Nanobody Substitutions Against a Winged Helix Protein

A helical tyrosine sits amid small and nonpolar side chains on the target, a winged helix DNA-binding domain-containing protein from Brevundimonas. The binder is a 115-residue nanobody, and both chains are numbered sequentially. All structures and effects on binding described here come from computation, not from laboratory measurement.

Target sequence: MTAEPSVDPAFSHRLRTGVMAYLSTAEAADFTELALALAAPNNSLSSHLTRLETAGYIELRRGFLGRKPRTRVVLTVTGRAAWERYLGALG

Starting nanobody: EVQLVESGGGLVQAGESLRLSCAASGSVSSFVYSGWYRQPPGKQREGVAAIFSPGIINYAESVKGRFAISKANAKNTVYLQMNSLRPEDTAVYYCKVIQRKRSYWGQGTQVTVSS

Predicted structure:
Amino acid sequence: MTAEPSVDPAFSHRLRTGVMAYLSTAEAADFTELALALAAPNNSLSSHLTRLETAGYIELRRGFLGRKPRTRVVLTVTGRAAWERYLGALG
Amino acid sequence: EVQLVESGGGLVQAGESLRLSCAASGSVSSFVYSGWYRQPPGKQREGVAAIFSPGIINYAESVKGRFAISKANAKNTVYLQMNSLRPEDTAVYYCKVIQRKRSYWGQGTQVTVSS
């Protein structure tokens, strides 16, 4: 059996692949929505989102909904392409 | 267009197990997201477990090691196996699935764990 090529380091953690899987369907989500959907602690999710943002796979759009702070997490074109390559390598 | 029905809830003693089922019917195709949420009495709904295509699974820290999410694609059913139940697991449990960018929710099933 031929070994797979090295997998994208951004996808070496279940929470980051969960974020990408969710966004591949939704395209964008509020931080709170993602945390609930992934059953993830806020500080852990925030750390992993930063790593995905550094890779260029998501954008974090900080703003307000009314007077409340709101962070919207948006899948980038580069991130969608990287996710689709990852899924293809899995098989 | 998709209907979800949860079952398997009930009253149990602490330390016992339950298995929840969420059966999908209607115009069902493959789900890219299946998740379980719960709403404890007087509290906000919280995420419990999620399974994503192609099989990525995440759990809330409070249930890790005790609960297991799974799905049977041939039956269009999502399961939550709940072991070592505690009184703080008492809640209404809801399933949620996403198909073709639309979210569908079940009606909820009550789980009550007495000490």

The tyrosine is target Tyr22, contacted at the outset by binder Tyr33 in CDR1, Phe52 in CDR2 and Ile98 in CDR3. Binder Lys101 forms a salt bridge with target Glu27 on a nearby loop. Each mutant is compared with the baseline, the best design up to that point.

The CDR2 substitution I57L is predicted to diminish binding. Ile57 only grazes target Arg14, yet the leucine mutant cannot be placed reliably on the target. So marginal a contact does not explain the loss.

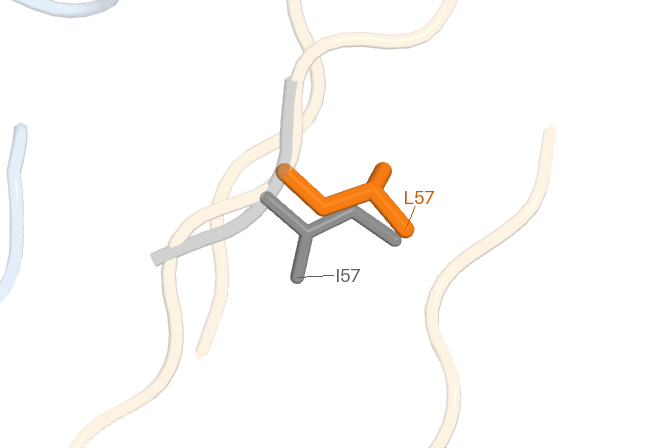
I57L is shown with no target residue near enough to draw; close-ups color the old side chain gray, the new one orange and target residues blue. These views use one predicted model apiece and draw its polar contacts as dashes; a bond that most other predictions lack is treated as absent in the text.

For Y59I, also in CDR2, the predicted effect is neutral. Tyrosine and isoleucine each just brush target Ala39, and the baseline keeps Tyr59.

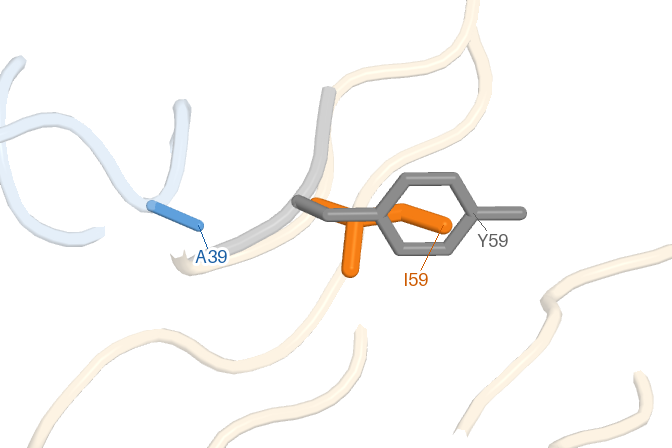
Y59I is shown beside target Ala39.

P54F, in CDR2, leaves predicted binding about the same. Pro54 rests against target Leu87, while phenylalanine also reaches Ala21 and Trp83. Wider nonpolar contact brings no clear gain, and the substitution is not kept.

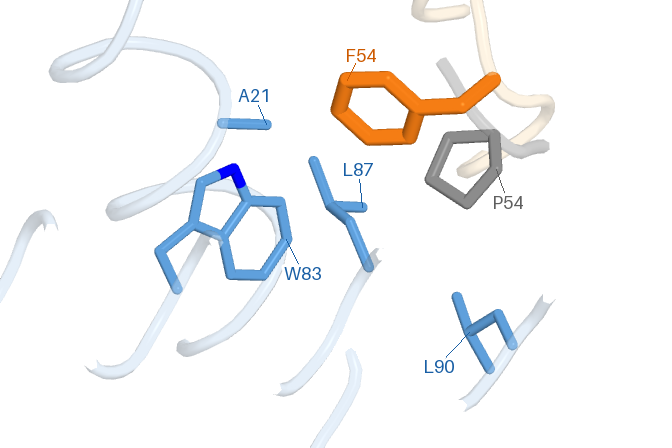
P54F is shown with target Ala21, Trp83, Leu87 and Leu90.

The mutant combining S34T, F52H, P54N and I98L is predicted to boost binding greatly. Position 34, in CDR1, makes no lasting target contact as either residue. His52 keeps the contacts of Phe52 with target Gly18 and Ala21 but gives up Tyr22 and Leu38, and binder Asn58 now meets Leu38. Asn54 still touches target Leu87, and Leu98 still lies against Tyr22 and Thr25. This comparison cannot assign credit to any one substitution. All four enter the new baseline.

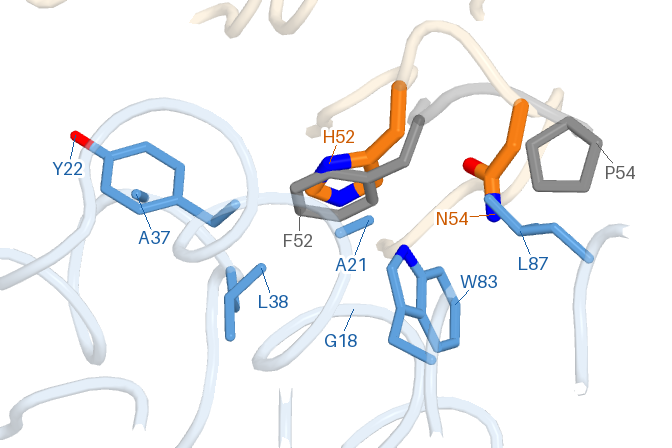
F52H and P54N are shown with target Gly18, Ala21, Tyr22, Ala37, Leu38, Trp83 and Leu87.

H52A is predicted to destabilize the complex severely. His52 covers target Gly18 and Ala21, and with alanine no dependable binding arrangement emerges. Such small residues leave room on a helix face, which a ring can probably fill and a methyl group cannot.

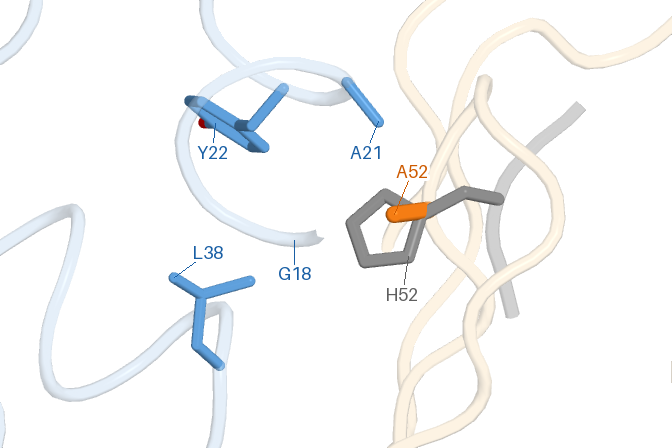
H52A, overlaid on the baseline pose, is shown with target Gly18, Ala21, Tyr22 and Leu38.

The predicted effect of K101S is strongly negative. Lys101 lies along target Glu27 and pairs with its charge, whereas the serine mutant has no well-defined position on the target. Serine lacks both the reach and the charge for that salt bridge, a likely reason for the loss.

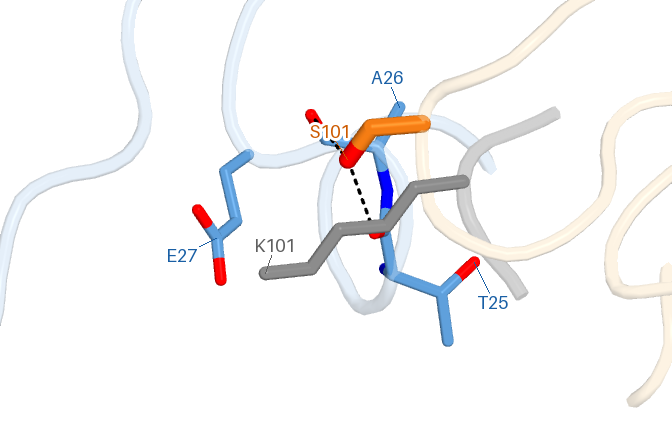
K101S is shown with target Thr25, Ala26 and Glu27.

Y33F is predicted to diminish binding sharply. Tyr33 contacts target Tyr22 and Ala37 and hydrogen bonds to the Ala37 backbone. With phenylalanine, the modelled complex becomes uncertain. Since the substitution removes only a hydroxyl, that hydrogen bond appears to be an important anchor.

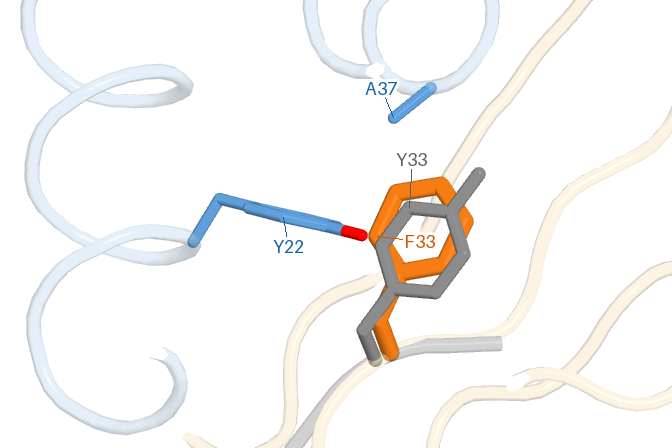
Y33F is shown with target Tyr22 and Ala37.

With I56F, in CDR2, the complex is predicted to be much less stable. Ile56 fits against target Thr17 and Trp83, but phenylalanine lies against Arg14 and Gly18 instead. Binder Lys64 comes close to the like-charged target Arg14, and a salt bridge between binder Lys96 and target Glu33 is lost. The ring may be too bulky for the isoleucine's place, shifting the wider interface.

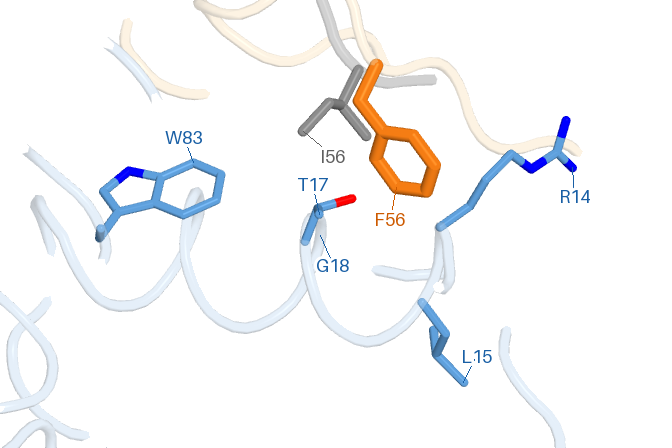
I56F is shown with target Arg14, Leu15, Thr17, Gly18 and Trp83.

The CDR3 substitution R100V has a large negative predicted effect. Arg100 makes only glancing contact with target Thr25, but the valine mutant yields no trustworthy pose. The contacts leave this unexplained, although loop shape or charge could be involved.

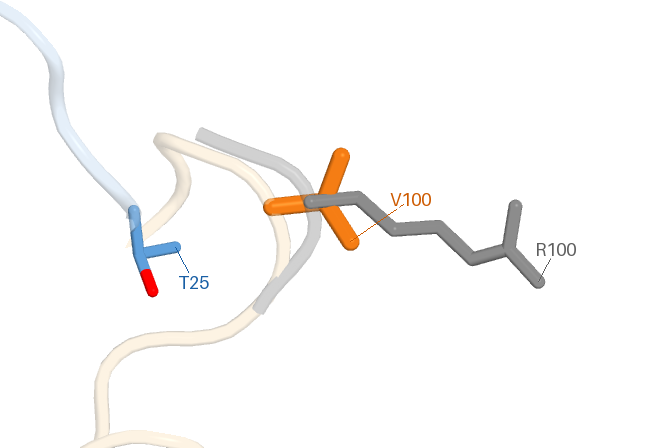
R100V is shown beside target Thr25.

L98I, which restores the starting residue, is predicted to destabilize the complex greatly. Leu98 spans target Tyr22 and Thr25, while isoleucine here retains only Tyr22. Binder Lys101 stops lying along target Glu27, and a backbone hydrogen bond between binder Ile57 and target Arg14 disappears. The two side chains are isomers, so branching next to the backbone probably fits less well. This reversal isolates Leu98 as valuable in the current baseline.

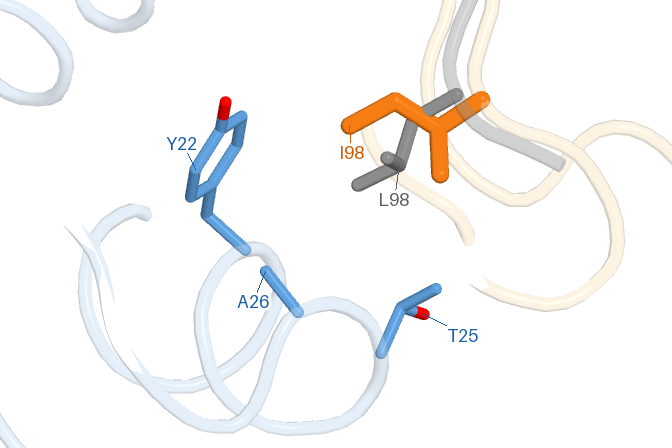
L98I is shown with target Tyr22, Thr25 and Ala26.

S53F, in CDR2, is predicted to diminish binding by a wide margin. Ser53 has no persistent partner on the target. Phenylalanine reaches target Leu87, but the salt bridge from binder Lys96 to target Glu33 is lost. Making room for the ring may pull the nanobody out of alignment.

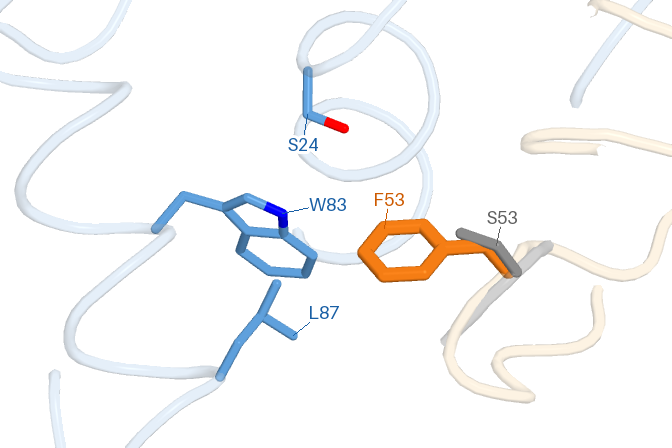
S53F is shown with target Ser24, Trp83 and Leu87.

For N54E, the predicted effect is markedly negative. Both residues touch target Leu87, but the backbone hydrogen bond between binder Ile57 and target Arg14 goes missing. Neutral proline, phenylalanine and asparagine are all accommodated here, suggesting that a negative charge is costly beside this nonpolar patch.

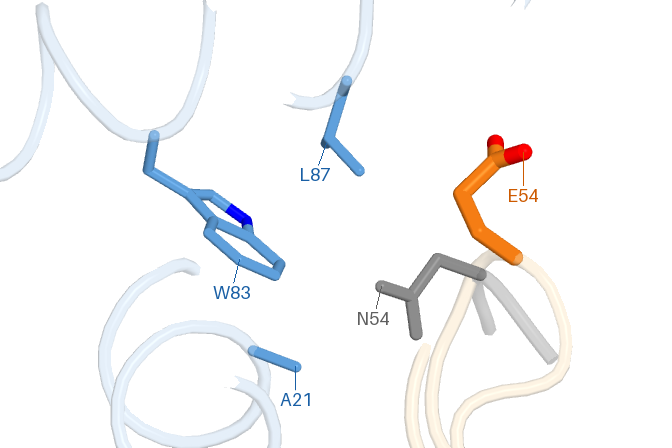
N54E is shown with target Ala21, Trp83 and Leu87.

A50L, in CDR2, is predicted to destabilize the complex substantially. Ala50 sits just within reach of target Ala37, and the leucine mutant finds no convincing placement. There may be too little space for a larger side chain.

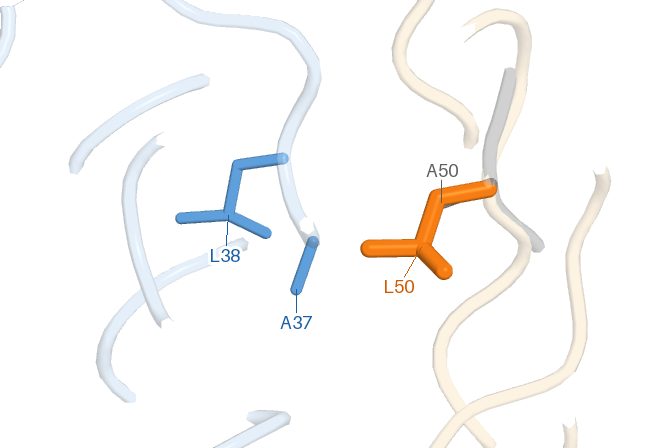
A50L, overlaid on the baseline pose, is shown with target Ala37 and Leu38.

L98F is predicted to diminish binding steeply. The fit of Leu98 against target Tyr22 and Thr25 gives way to an uncertain pose. Together with the isoleucine result, this suggests that the spot selects for shape as well as nonpolar character.

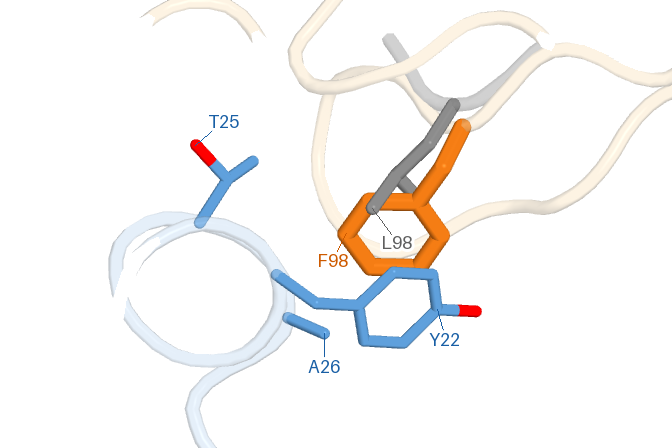
L98F, overlaid on the baseline pose, is shown with target Tyr22, Thr25 and Ala26.

Combining H52L, N58G, L98I and R100D gives a strongly negative predicted effect. In the baseline, His52 contacts target Gly18 and Ala21, Asn58 meets Leu38, Leu98 spans Tyr22 and Thr25, and Arg100 skims Thr25. The mutant has no reliable arrangement in which to trace these contacts. L98I is unfavorable alone, so the separate effects of the other three remain unknown.

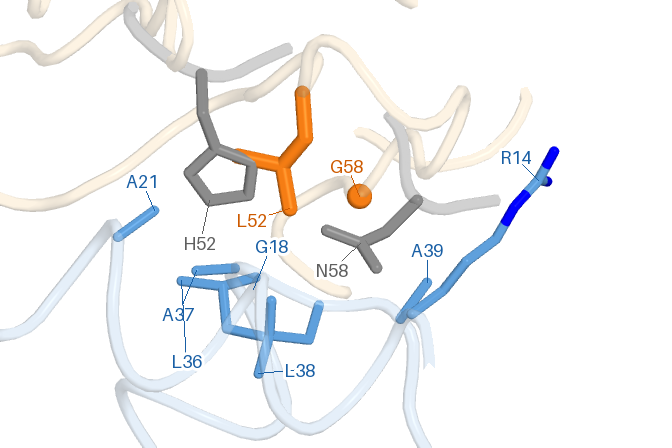
H52L and N58G are shown with target Arg14, Gly18, Ala21, Leu36, Ala37, Leu38 and Ala39.

I56N is predicted to destabilize the complex heavily. Replacing the nonpolar side chain that meets target Thr17 and Trp83 with an amide leaves the pose unresolved. Since phenylalanine also fares poorly, the position seems to need both nonpolar character and moderate size.

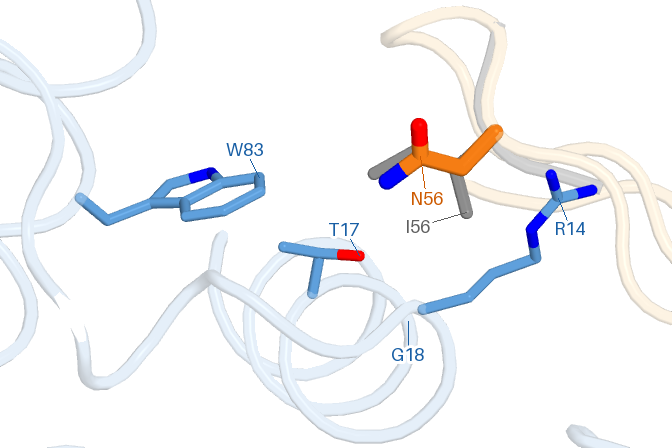
I56N, overlaid on the baseline pose, is shown with target Arg14, Thr17, Gly18 and Trp83.

N54Y is predicted to boost binding. Tyrosine keeps the contact with target Leu87. Binder Asn58 gains a hydrogen bond to the backbone of target Arg14, while binder Ile57 loses its backbone hydrogen bond to that residue. An uncharged ring plausibly suits Leu87, but phenylalanine gave no gain over proline in the starting design, so aromaticity alone may not be the reason. Tyr54 joins the baseline.

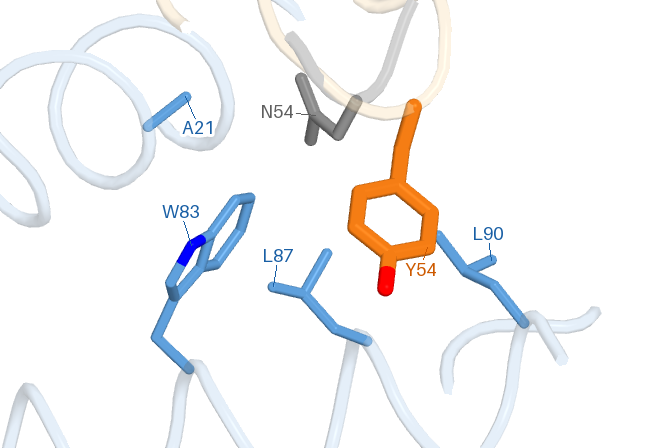
N54Y is shown with target Ala21, Trp83, Leu87 and Leu90.

The predicted effect of K96I, in CDR3, is severely negative. Lys96 hydrogen bonds to target Tyr22 and forms a salt bridge with Glu33, while isoleucine holds no consistent contact. Binder Arg45 and Trp105 now meet target Leu36, and binder Tyr54 reaches target Trp83. However, binder Tyr37 loses target Ala37, and binder Asn58 loses target Arg14 and Leu38. The lysine's polar bonds apparently set the nanobody's orientation, and the new contacts do not compensate.

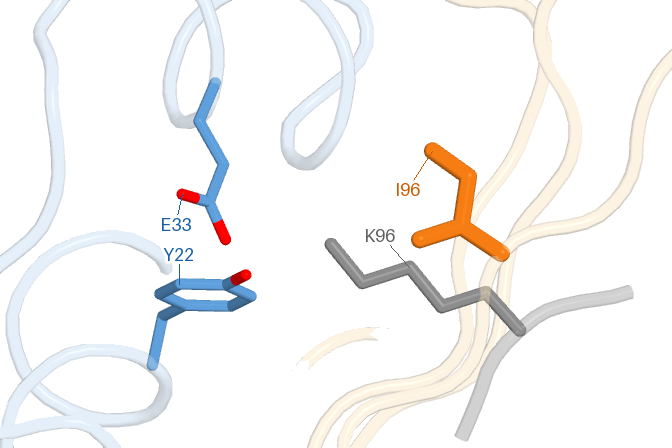
K96I is shown with target Tyr22 and Glu33.

Y59I, applied to the present baseline, is predicted to stabilize the complex. Either residue again makes only faint contact with target Ala39, so the contacts do not account for the gain. The same substitution was neutral in the starting design, which shows that a predicted effect can depend on the surrounding sequence. Ile59 is kept.

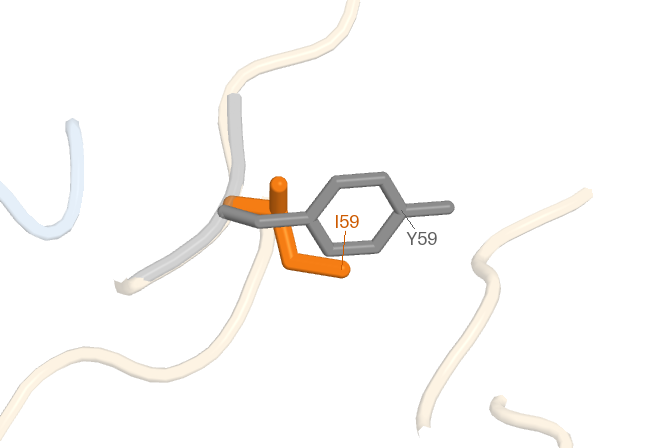
Y59I is shown with no target residue near enough to draw.

The best design carries S34T, F52H, P54Y, Y59I and I98L. It is predicted to bind far better than the starting nanobody, and its interface is modelled with confidence.

Final nanobody: EVQLVESGGGLVQAGESLRLSCAASGSVSSFVYTGWYRQPPGKQREGVAAIHSYGIINIAESVKGRFAISKANAKNTVYLQMNSLRPEDTAVYYCKVLQRKRSYWGQGTQVTVSS

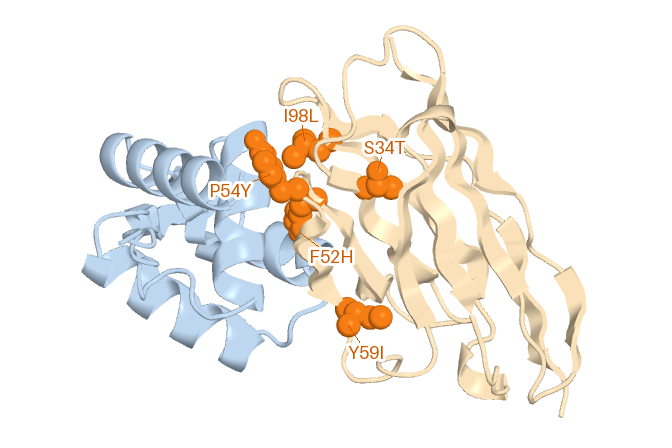
The final complex is shown with the target pale blue, the binder pale orange and side chains that differ from the start as orange spheres.

Against this target, the predictions favor precise polar anchors around a closely fitted nonpolar surface. Binder Tyr33 needs its hydroxyl for the backbone of target Ala37. Lysine at 96 serves target Tyr22 and Glu33, and lysine at 101 pairs with Glu27. Leucine is preferred at 98, against target Tyr22, Thr25 and Ala26, and isoleucine at 56, against Thr17 and Trp83. Histidine at 52 covers target Gly18 and Ala21, tyrosine at 54 meets Leu87, and asparagine at 58 links Arg14 and Leu38. Binder Val32 and framework Tyr37, neither of them varied, add contacts with target Thr25 and with Leu36 and Ala37, respectively.

The predictions disfavor removing the polar anchors, shrinking position 52 to alanine, adding bulk at 50, 53, 56 or 98, and placing glutamate at 54 or asparagine at 56. They also favor keeping Ile57 and Arg100 and, in this sequence, choosing Ile59, for reasons that direct contacts do not reveal.